Q: The target is an ACT domain-containing protein from Roseovarius: MEARFYCCDPLNTVSRVMDTARRMGLGFSTMSFDRTEDSLYVFDIVLSDPPEHLARNFIDRIANFVDLEPGQGA

The starting nanobody, numbered sequentially along its chain, is: EVQLVESGGGLVQPGGSLRLSCAASGFTYNIRLMSWVRQAPGKGLEWIGRIFLGGGTQYNPSLKSLVTISRDNSKNTLYLQMNSLRAEDTATYYCAKDGADARISGETYLPFPYWGQGTTVTVSS

A: All structures and binding changes here come from computed predictions, not measurements.

Q: The first mutant is K97G/R103S, in the binder's CDR3 loop. K97 rests against target L68, and R103 forms a backbone hydrogen bond with target E2. Where does it stand relative to the starting sequence?

A: Behind it in predicted binding, with no reliable docking position. Glycine removes the side chain that meets L68 and may loosen the loop, but either replacement could be responsible.

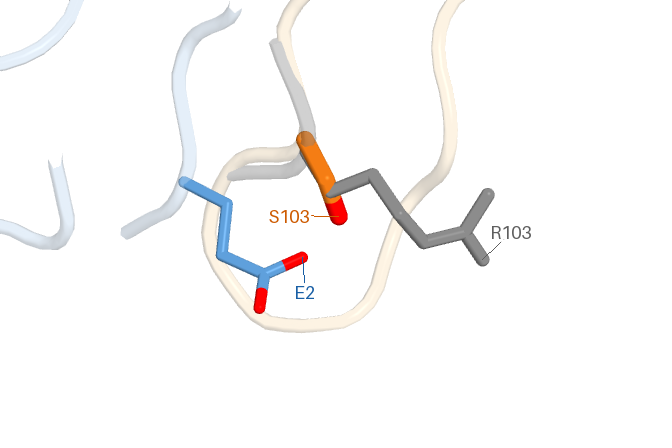
R103S is shown near target E2, with the old side chain gray, the new one orange and the target blue. These views use one predicted model apiece and draw its polar contacts as dashes; the text follows the consensus of the predictions, so the two can differ.

Q: Binder R50 grazes target Y6, while binder I104 sits against the target's helical E52, A55 and R56. Does R50H/I104V strengthen or weaken the complex?

A: It is predicted to weaken it, and no clear binding mode emerges. Valine is one carbon smaller than isoleucine and may cover the helix less well, though R50H could also contribute.

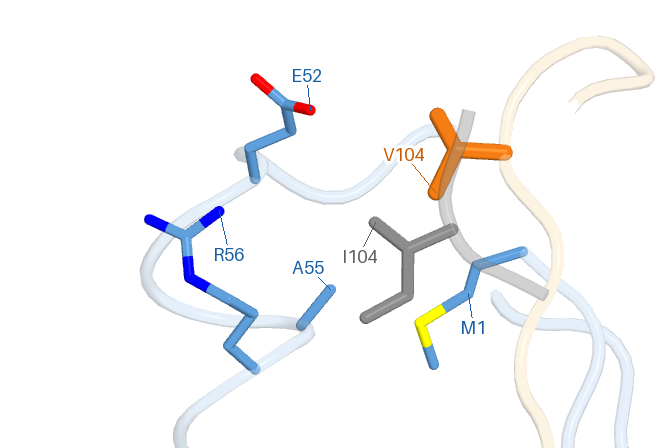
I104V is shown with target M1, E52, A55 and R56.

Q: R32S/I104A changes that same isoleucine and the CDR1 arginine that touches target C8. Should it be considered a gain-of-binding mutant?

A: No, it is expected to lose binding, and its placement is uncertain. Both side chains shrink considerably, which plausibly removes contact surface at two separate sites.

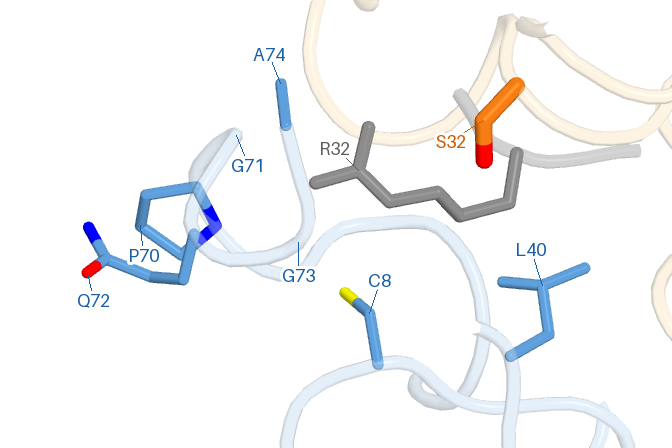
R32S is overlaid on the parent's pose, near target C8, L40 and P70 through A74.

Q: Binder Q58 lightly touches target Y6, and binder R103 pairs with the backbone of target E2. Is Q58W/R103W likely to strengthen binding?

A: No, the prediction is weaker binding, without a dependable structure. A larger side chain adds nothing in itself to a backbone hydrogen bond, and either tryptophan may be hard to accommodate.

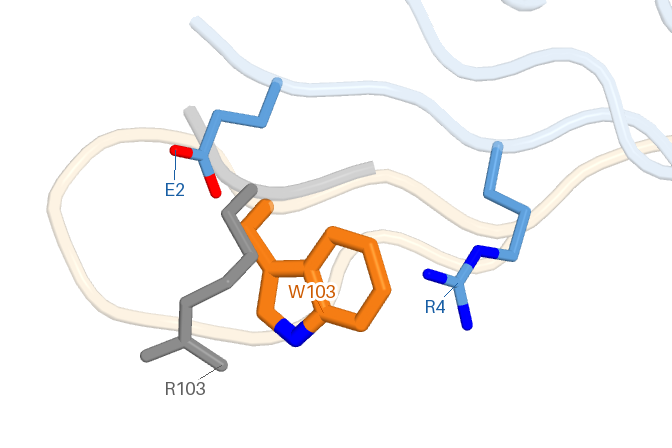
R103W is shown beside target E2 and R4.

Q: Binder D101 pairs with the backbone of target R4. Binder Y109 lies against target R56, I59 and D60, hydrogen-bonding to D60. Estimate whether D101G/Y109F improves, impairs or maintains binding.

A: It likely impairs binding, and the modelled complex is unresolved. Phenylalanine lacks the hydroxyl suited to D60, while glycine may make the paired backbone too flexible. Their effects cannot be separated.

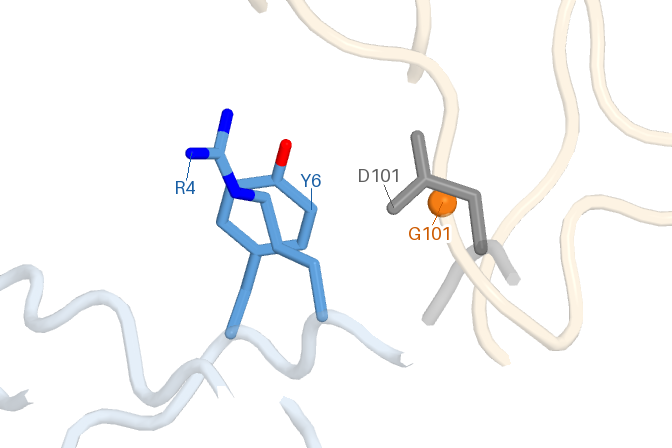
D101G is shown with target R4 and Y6.

Q: Y109W alone replaces that tyrosine on target R56, I59 and D60. Where does it stand relative to the parent sequence?

A: Behind it in the prediction, with no trustworthy placement. Tryptophan is still aromatic, but it is bulkier and lacks the hydroxyl, so this site seems to prefer tyrosine's size and hydrogen-bonding geometry.

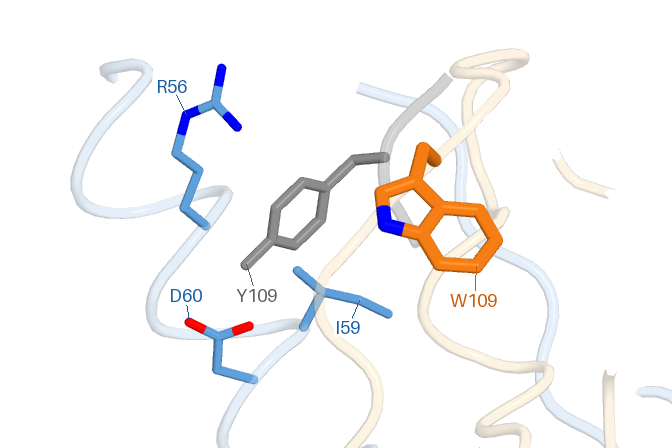
Y109W is overlaid on the parent's pose, with target R56, I59 and D60.

Q: Binder L33 contacts target Y6, whereas binder D98 has no consistent partner. Does L33R/D98K strengthen or weaken the complex?

A: It weakens the computed complex, leaving the arrangement unclear. Arginine may be a poor substitute for leucine's nonpolar contact with the ring, and reversing the charge at 98 could disturb the binder's own loop.

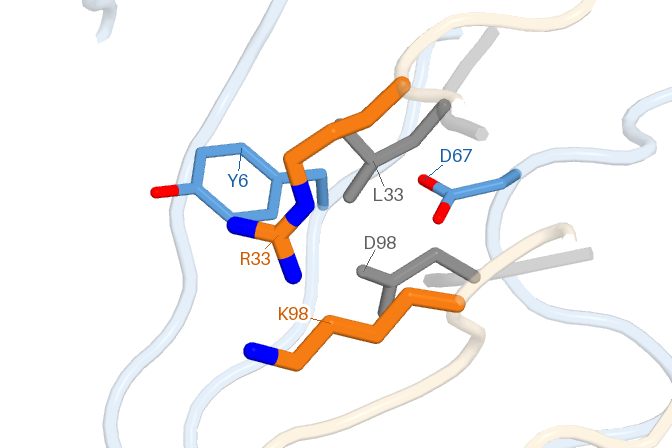
L33R and D98K are shown with target Y6 and D67.

Q: Binder L53 makes no regular contact, and binder S105 hydrogen-bonds to target E52. Should L53Y/S105G count as a gain of binding?

A: No, predicted binding is about the same, so the parent sequence stays. Y53 finds no steady partner, and G105 only brushes E52. Elsewhere, binder K97 bonds to the backbone of target V66, and binder P113 meets target N64. The serine's bond appears dispensable, or else these contacts compensate.

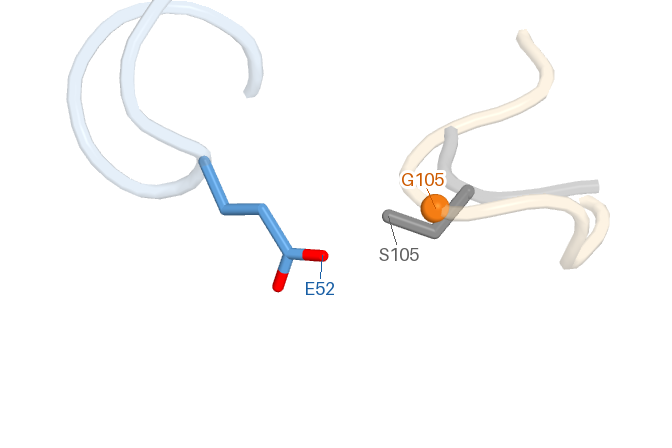
S105G is shown beside target E52.

Q: Binder G99 and R103 pair with the backbones of target Y6 and E2, respectively. Is G99R/R103K likely to strengthen binding?

A: No, it is predicted to be roughly neutral and is not kept. Both backbone bonds survive. R99 touches target V66, forms a salt bridge with D67 and bonds to the backbone of A63. Binder R32 and R50 also gain contacts, but K97 loses target L68. Extra contacts need not add up to a better design.

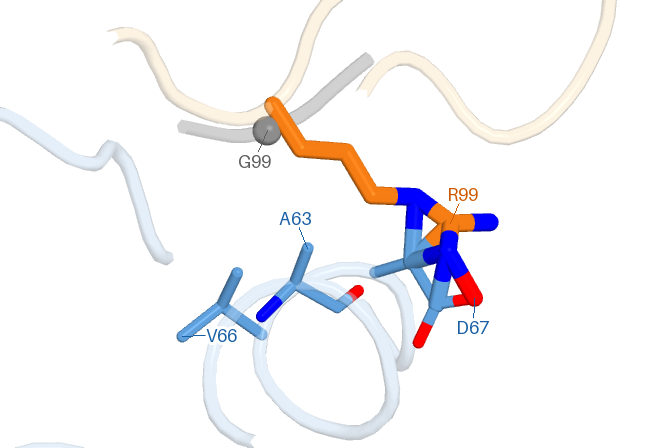
G99R is shown with target A63, V66 and D67.

Q: Binder N30 has no stable contact, while I104 lies on target E52, A55 and R56. Would you estimate that N30L/I104L improves, impairs or maintains binding?

A: It is expected to impair binding, and no convincing pose appears. Leucine matches isoleucine's size but branches differently, so shape may matter against this helix. An effect of N30L remains possible.

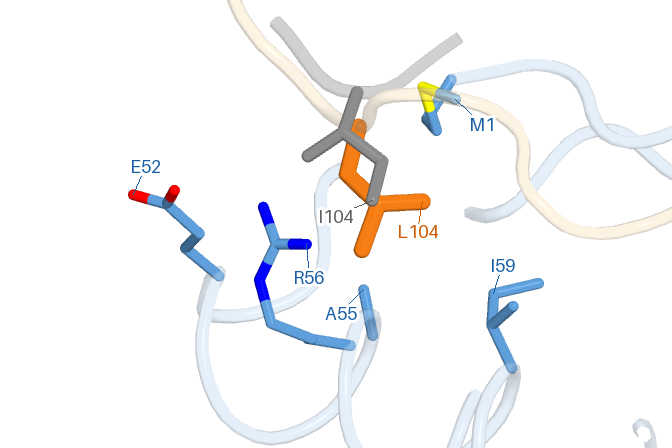
I104L is shown with target M1, E52, A55, R56 and I59.

Q: D101H/S105G changes the aspartate paired with target R4 and the serine bonded to target E52. Where does it stand against the parent sequence?

A: Ahead in predicted binding, so it becomes the parent sequence. H101 keeps the backbone bond and also leans on R4, while G105 skims E52. Binder Y29 gains target Q72, and K97 loses target L68. The histidine ring lying against arginine may help, since S105G also appears in a neutral mutant, but neither replacement is tested alone.

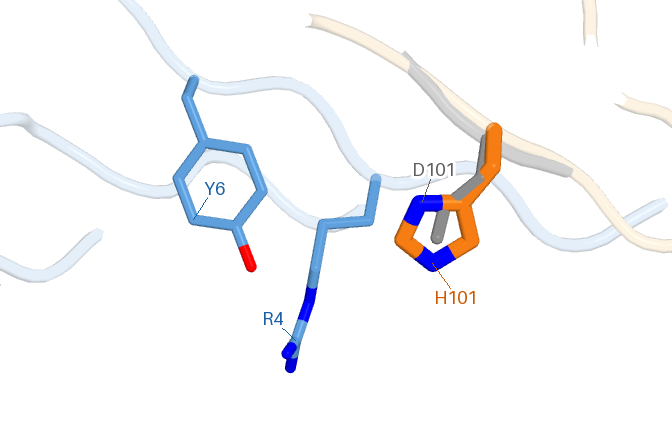
D101H is shown with target R4 and Y6.

Q: Binder E107 has no steady partner, and binder P111 rests on target I59 and A63. Does E107R/P111A strengthen or weaken the complex?

A: It strengthens the modelled complex, and both replacements carry forward. A111 only grazes I59 and A63, and R107 sits near the like-charged target R56. Binder R32 gains target P70, while Y29 loses target Q72. These contacts do not explain the gain; perhaps removing proline lets the loop settle better.

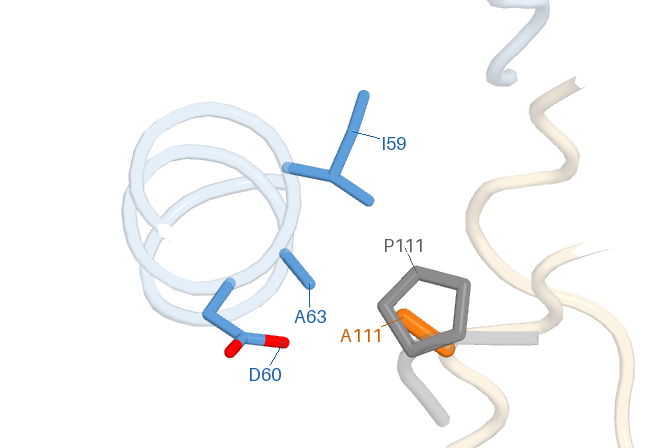
P111A is shown with target I59, D60 and A63.

Q: Binder Y29 now contacts target E69, and G99 lightly touches target R4, F5, Y6 and L68. Is Y29H/G99E a gain-of-binding mutant?

A: No, it shows a large predicted loss and cannot be placed reliably. Arginine is tolerated at 99 in an earlier mutant, so bulk alone is an unlikely cause. Glutamate may be repelled by target D67, that arginine's partner, though Y29H could share the blame.

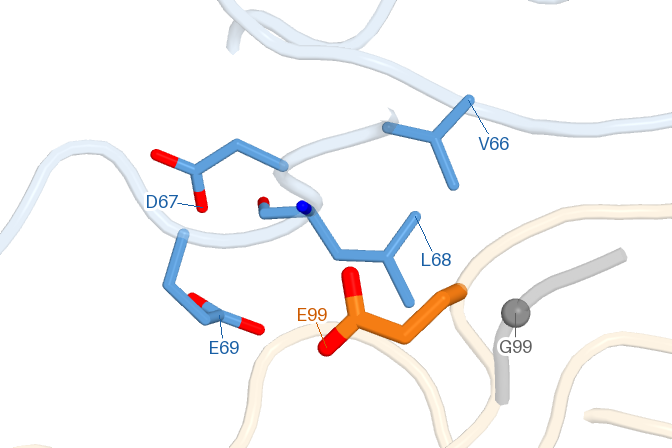
G99E is overlaid on the parent's pose, near target V66, D67, L68 and E69.

Q: The backbone of binder L53 now bonds to target D38, and I104 nestles against target M1, E52, A55 and R56. Is L53R/I104D likely to strengthen binding?

A: No, it is predicted to weaken it, and the binder docks differently. D104 has no lasting contact, while R53 touches target V66 and bonds to the backbone of N64. Aspartate probably suits neither the nonpolar surface nor acidic E52, although R53 may also encourage the shift.

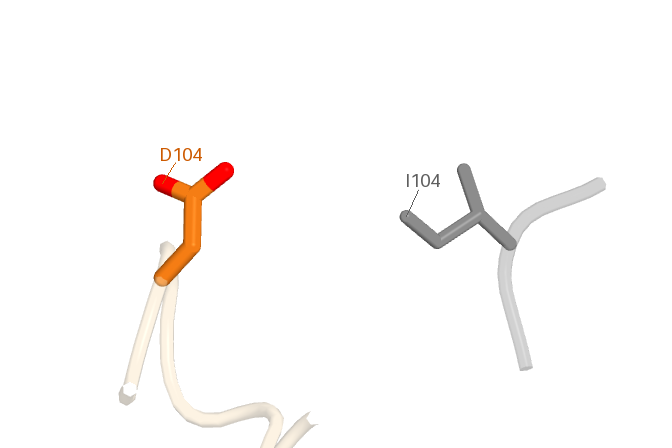
I104D is shown with the old binder overlaid on the new pose and no target residue close enough to draw.

Q: In CDR2, F52 contacts target Y6, E37 and L40, and the G54 backbone bonds to target D38. Estimate whether F52M/G54Y improves, impairs or maintains binding.

A: It likely impairs it, according to the prediction. M52 loses Y6 and scarcely reaches E37 and L40, while Y54 loses the D38 bond. The flat ring may fit this patch better, and glycine may permit a turn that tyrosine resists.

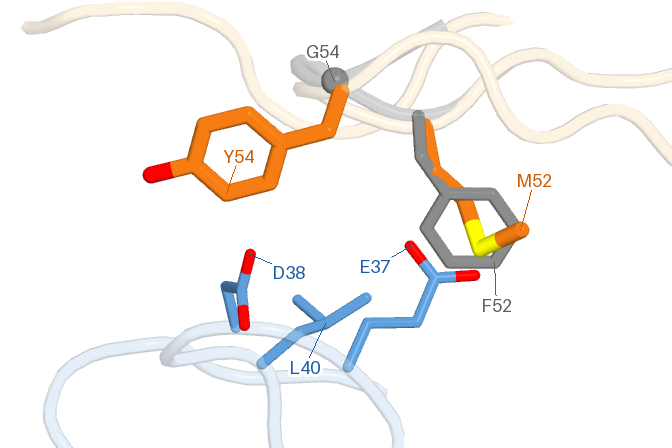
F52M and G54Y are shown near target E37, D38 and L40, with the old binder overlaid on the new pose.

Q: Binder A100 makes only glancing contact with target R4, F5, I59 and A63. Where does A100V stand relative to the parent sequence?

A: Far ahead in predicted binding, and it joins the parent sequence. V100 fits against I59, I62 and A63 on the target helix. Its two extra methyl groups probably fill a hydrophobic hollow, and its branching favors the extended backbone used in strand pairing. This gain belongs to a single replacement.

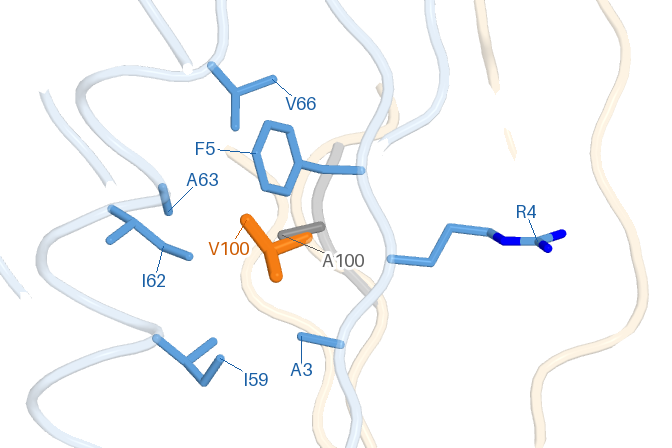
A100V is shown among target A3, R4, F5, I59, I62, A63 and V66.

Q: Binder A102 touches target A3 and I59, next to R103's backbone bond with target E2. Does A102H/R103F strengthen or weaken the complex?

A: It is predicted to weaken it greatly, leaving no credible pose. Histidine may be too large for alanine's place between strand and helix, though R103F is not ruled out.

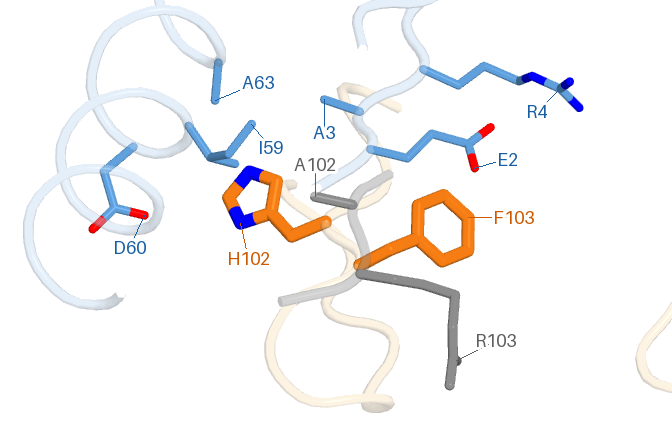
A102H and R103F are shown with target E2, A3, R4, I59, D60 and A63.

Q: Binder R32 now hydrogen-bonds with target D38, L68 and E69, and lies against L40, E69 and P70. Binder V100 contacts target I59, I62 and A63. Should R32G/V100Y be considered a gain of binding?

A: No, computed binding falls sharply, with no well-defined complex. Glycine strips away arginine's side-chain contacts, and tyrosine probably overfills the space that suits valine. Either could be enough.

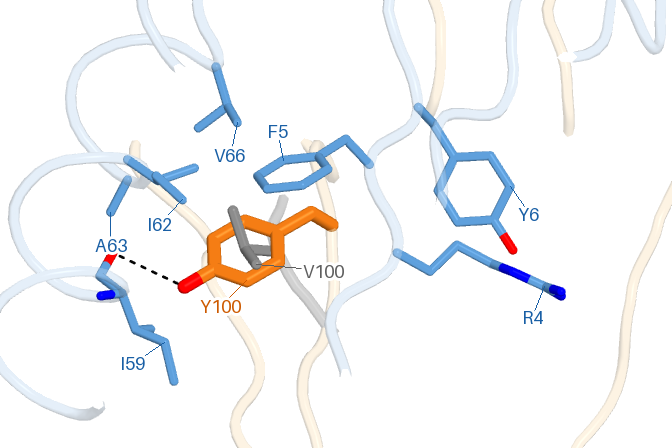
V100Y is shown among target R4, F5, Y6, I59, I62, A63 and V66.

Q: H101D/A111P restores two starting residues. H101 pairs with the backbone of target R4, and A111 brushes target I59, D60 and A63. Is this likely to strengthen binding?

A: No, predicted binding is far weaker. D101 keeps the backbone bond, and P111 rests on I59 and A63 again. Binder R32 trades its bonds to target D38, L68 and E69 for contact with D67, while K97 bonds to target A63. At least one of H101 and A111 matters, perhaps by influencing how the whole binder sits.

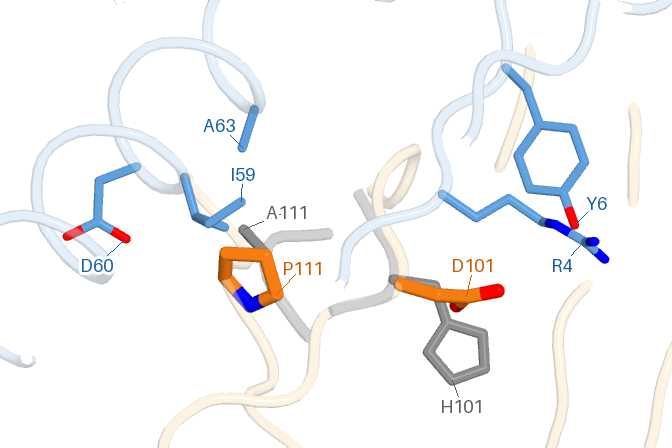
H101D and A111P are shown with target R4, Y6, I59, D60 and A63.

Q: Which design is best overall?

A: The one carrying A100V/D101H/S105G/E107R/P111A. It is predicted to bind far better than the start, with moderate confidence in its interface.

Its sequence is: EVQLVESGGGLVQPGGSLRLSCAASGFTYNIRLMSWVRQAPGKGLEWIGRIFLGGGTQYNPSLKSLVTISRDNSKNTLYLQMNSLRAEDTATYYCAKDGVHARIGGRTYLAFPYWGQGTTVTVSS

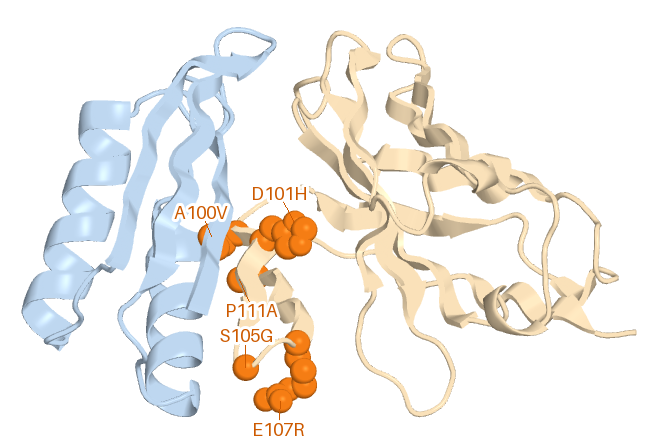
The final complex is shown with the target pale blue, the binder pale orange and the changed side chains as orange spheres.

Q: What does this target want from a binder?

A: The predictions favor a CDR3 that pairs with the target's first strand, through backbone bonds from binder 101 and 103 to R4 and E2, while covering the neighboring helix. The clearest preference is valine at 100, against target I59, I62 and A63. Tyrosine at 109 supplies a ring and a bond to target D60. Paired replacements less directly support a small residue at 102, isoleucine at 104, and H101 with A111. In the final model, binder R107 also forms a salt bridge with target E52.

Outside CDR3, they favor keeping R32 for its bonds to the target backbone, L33 and aromatic F52 against target Y6, and G54 beside target D38. They suggest avoiding large rings at binder 100 and 102, tryptophan at 109, acidic side chains at 99 and 104, and shortening or reshaping I104.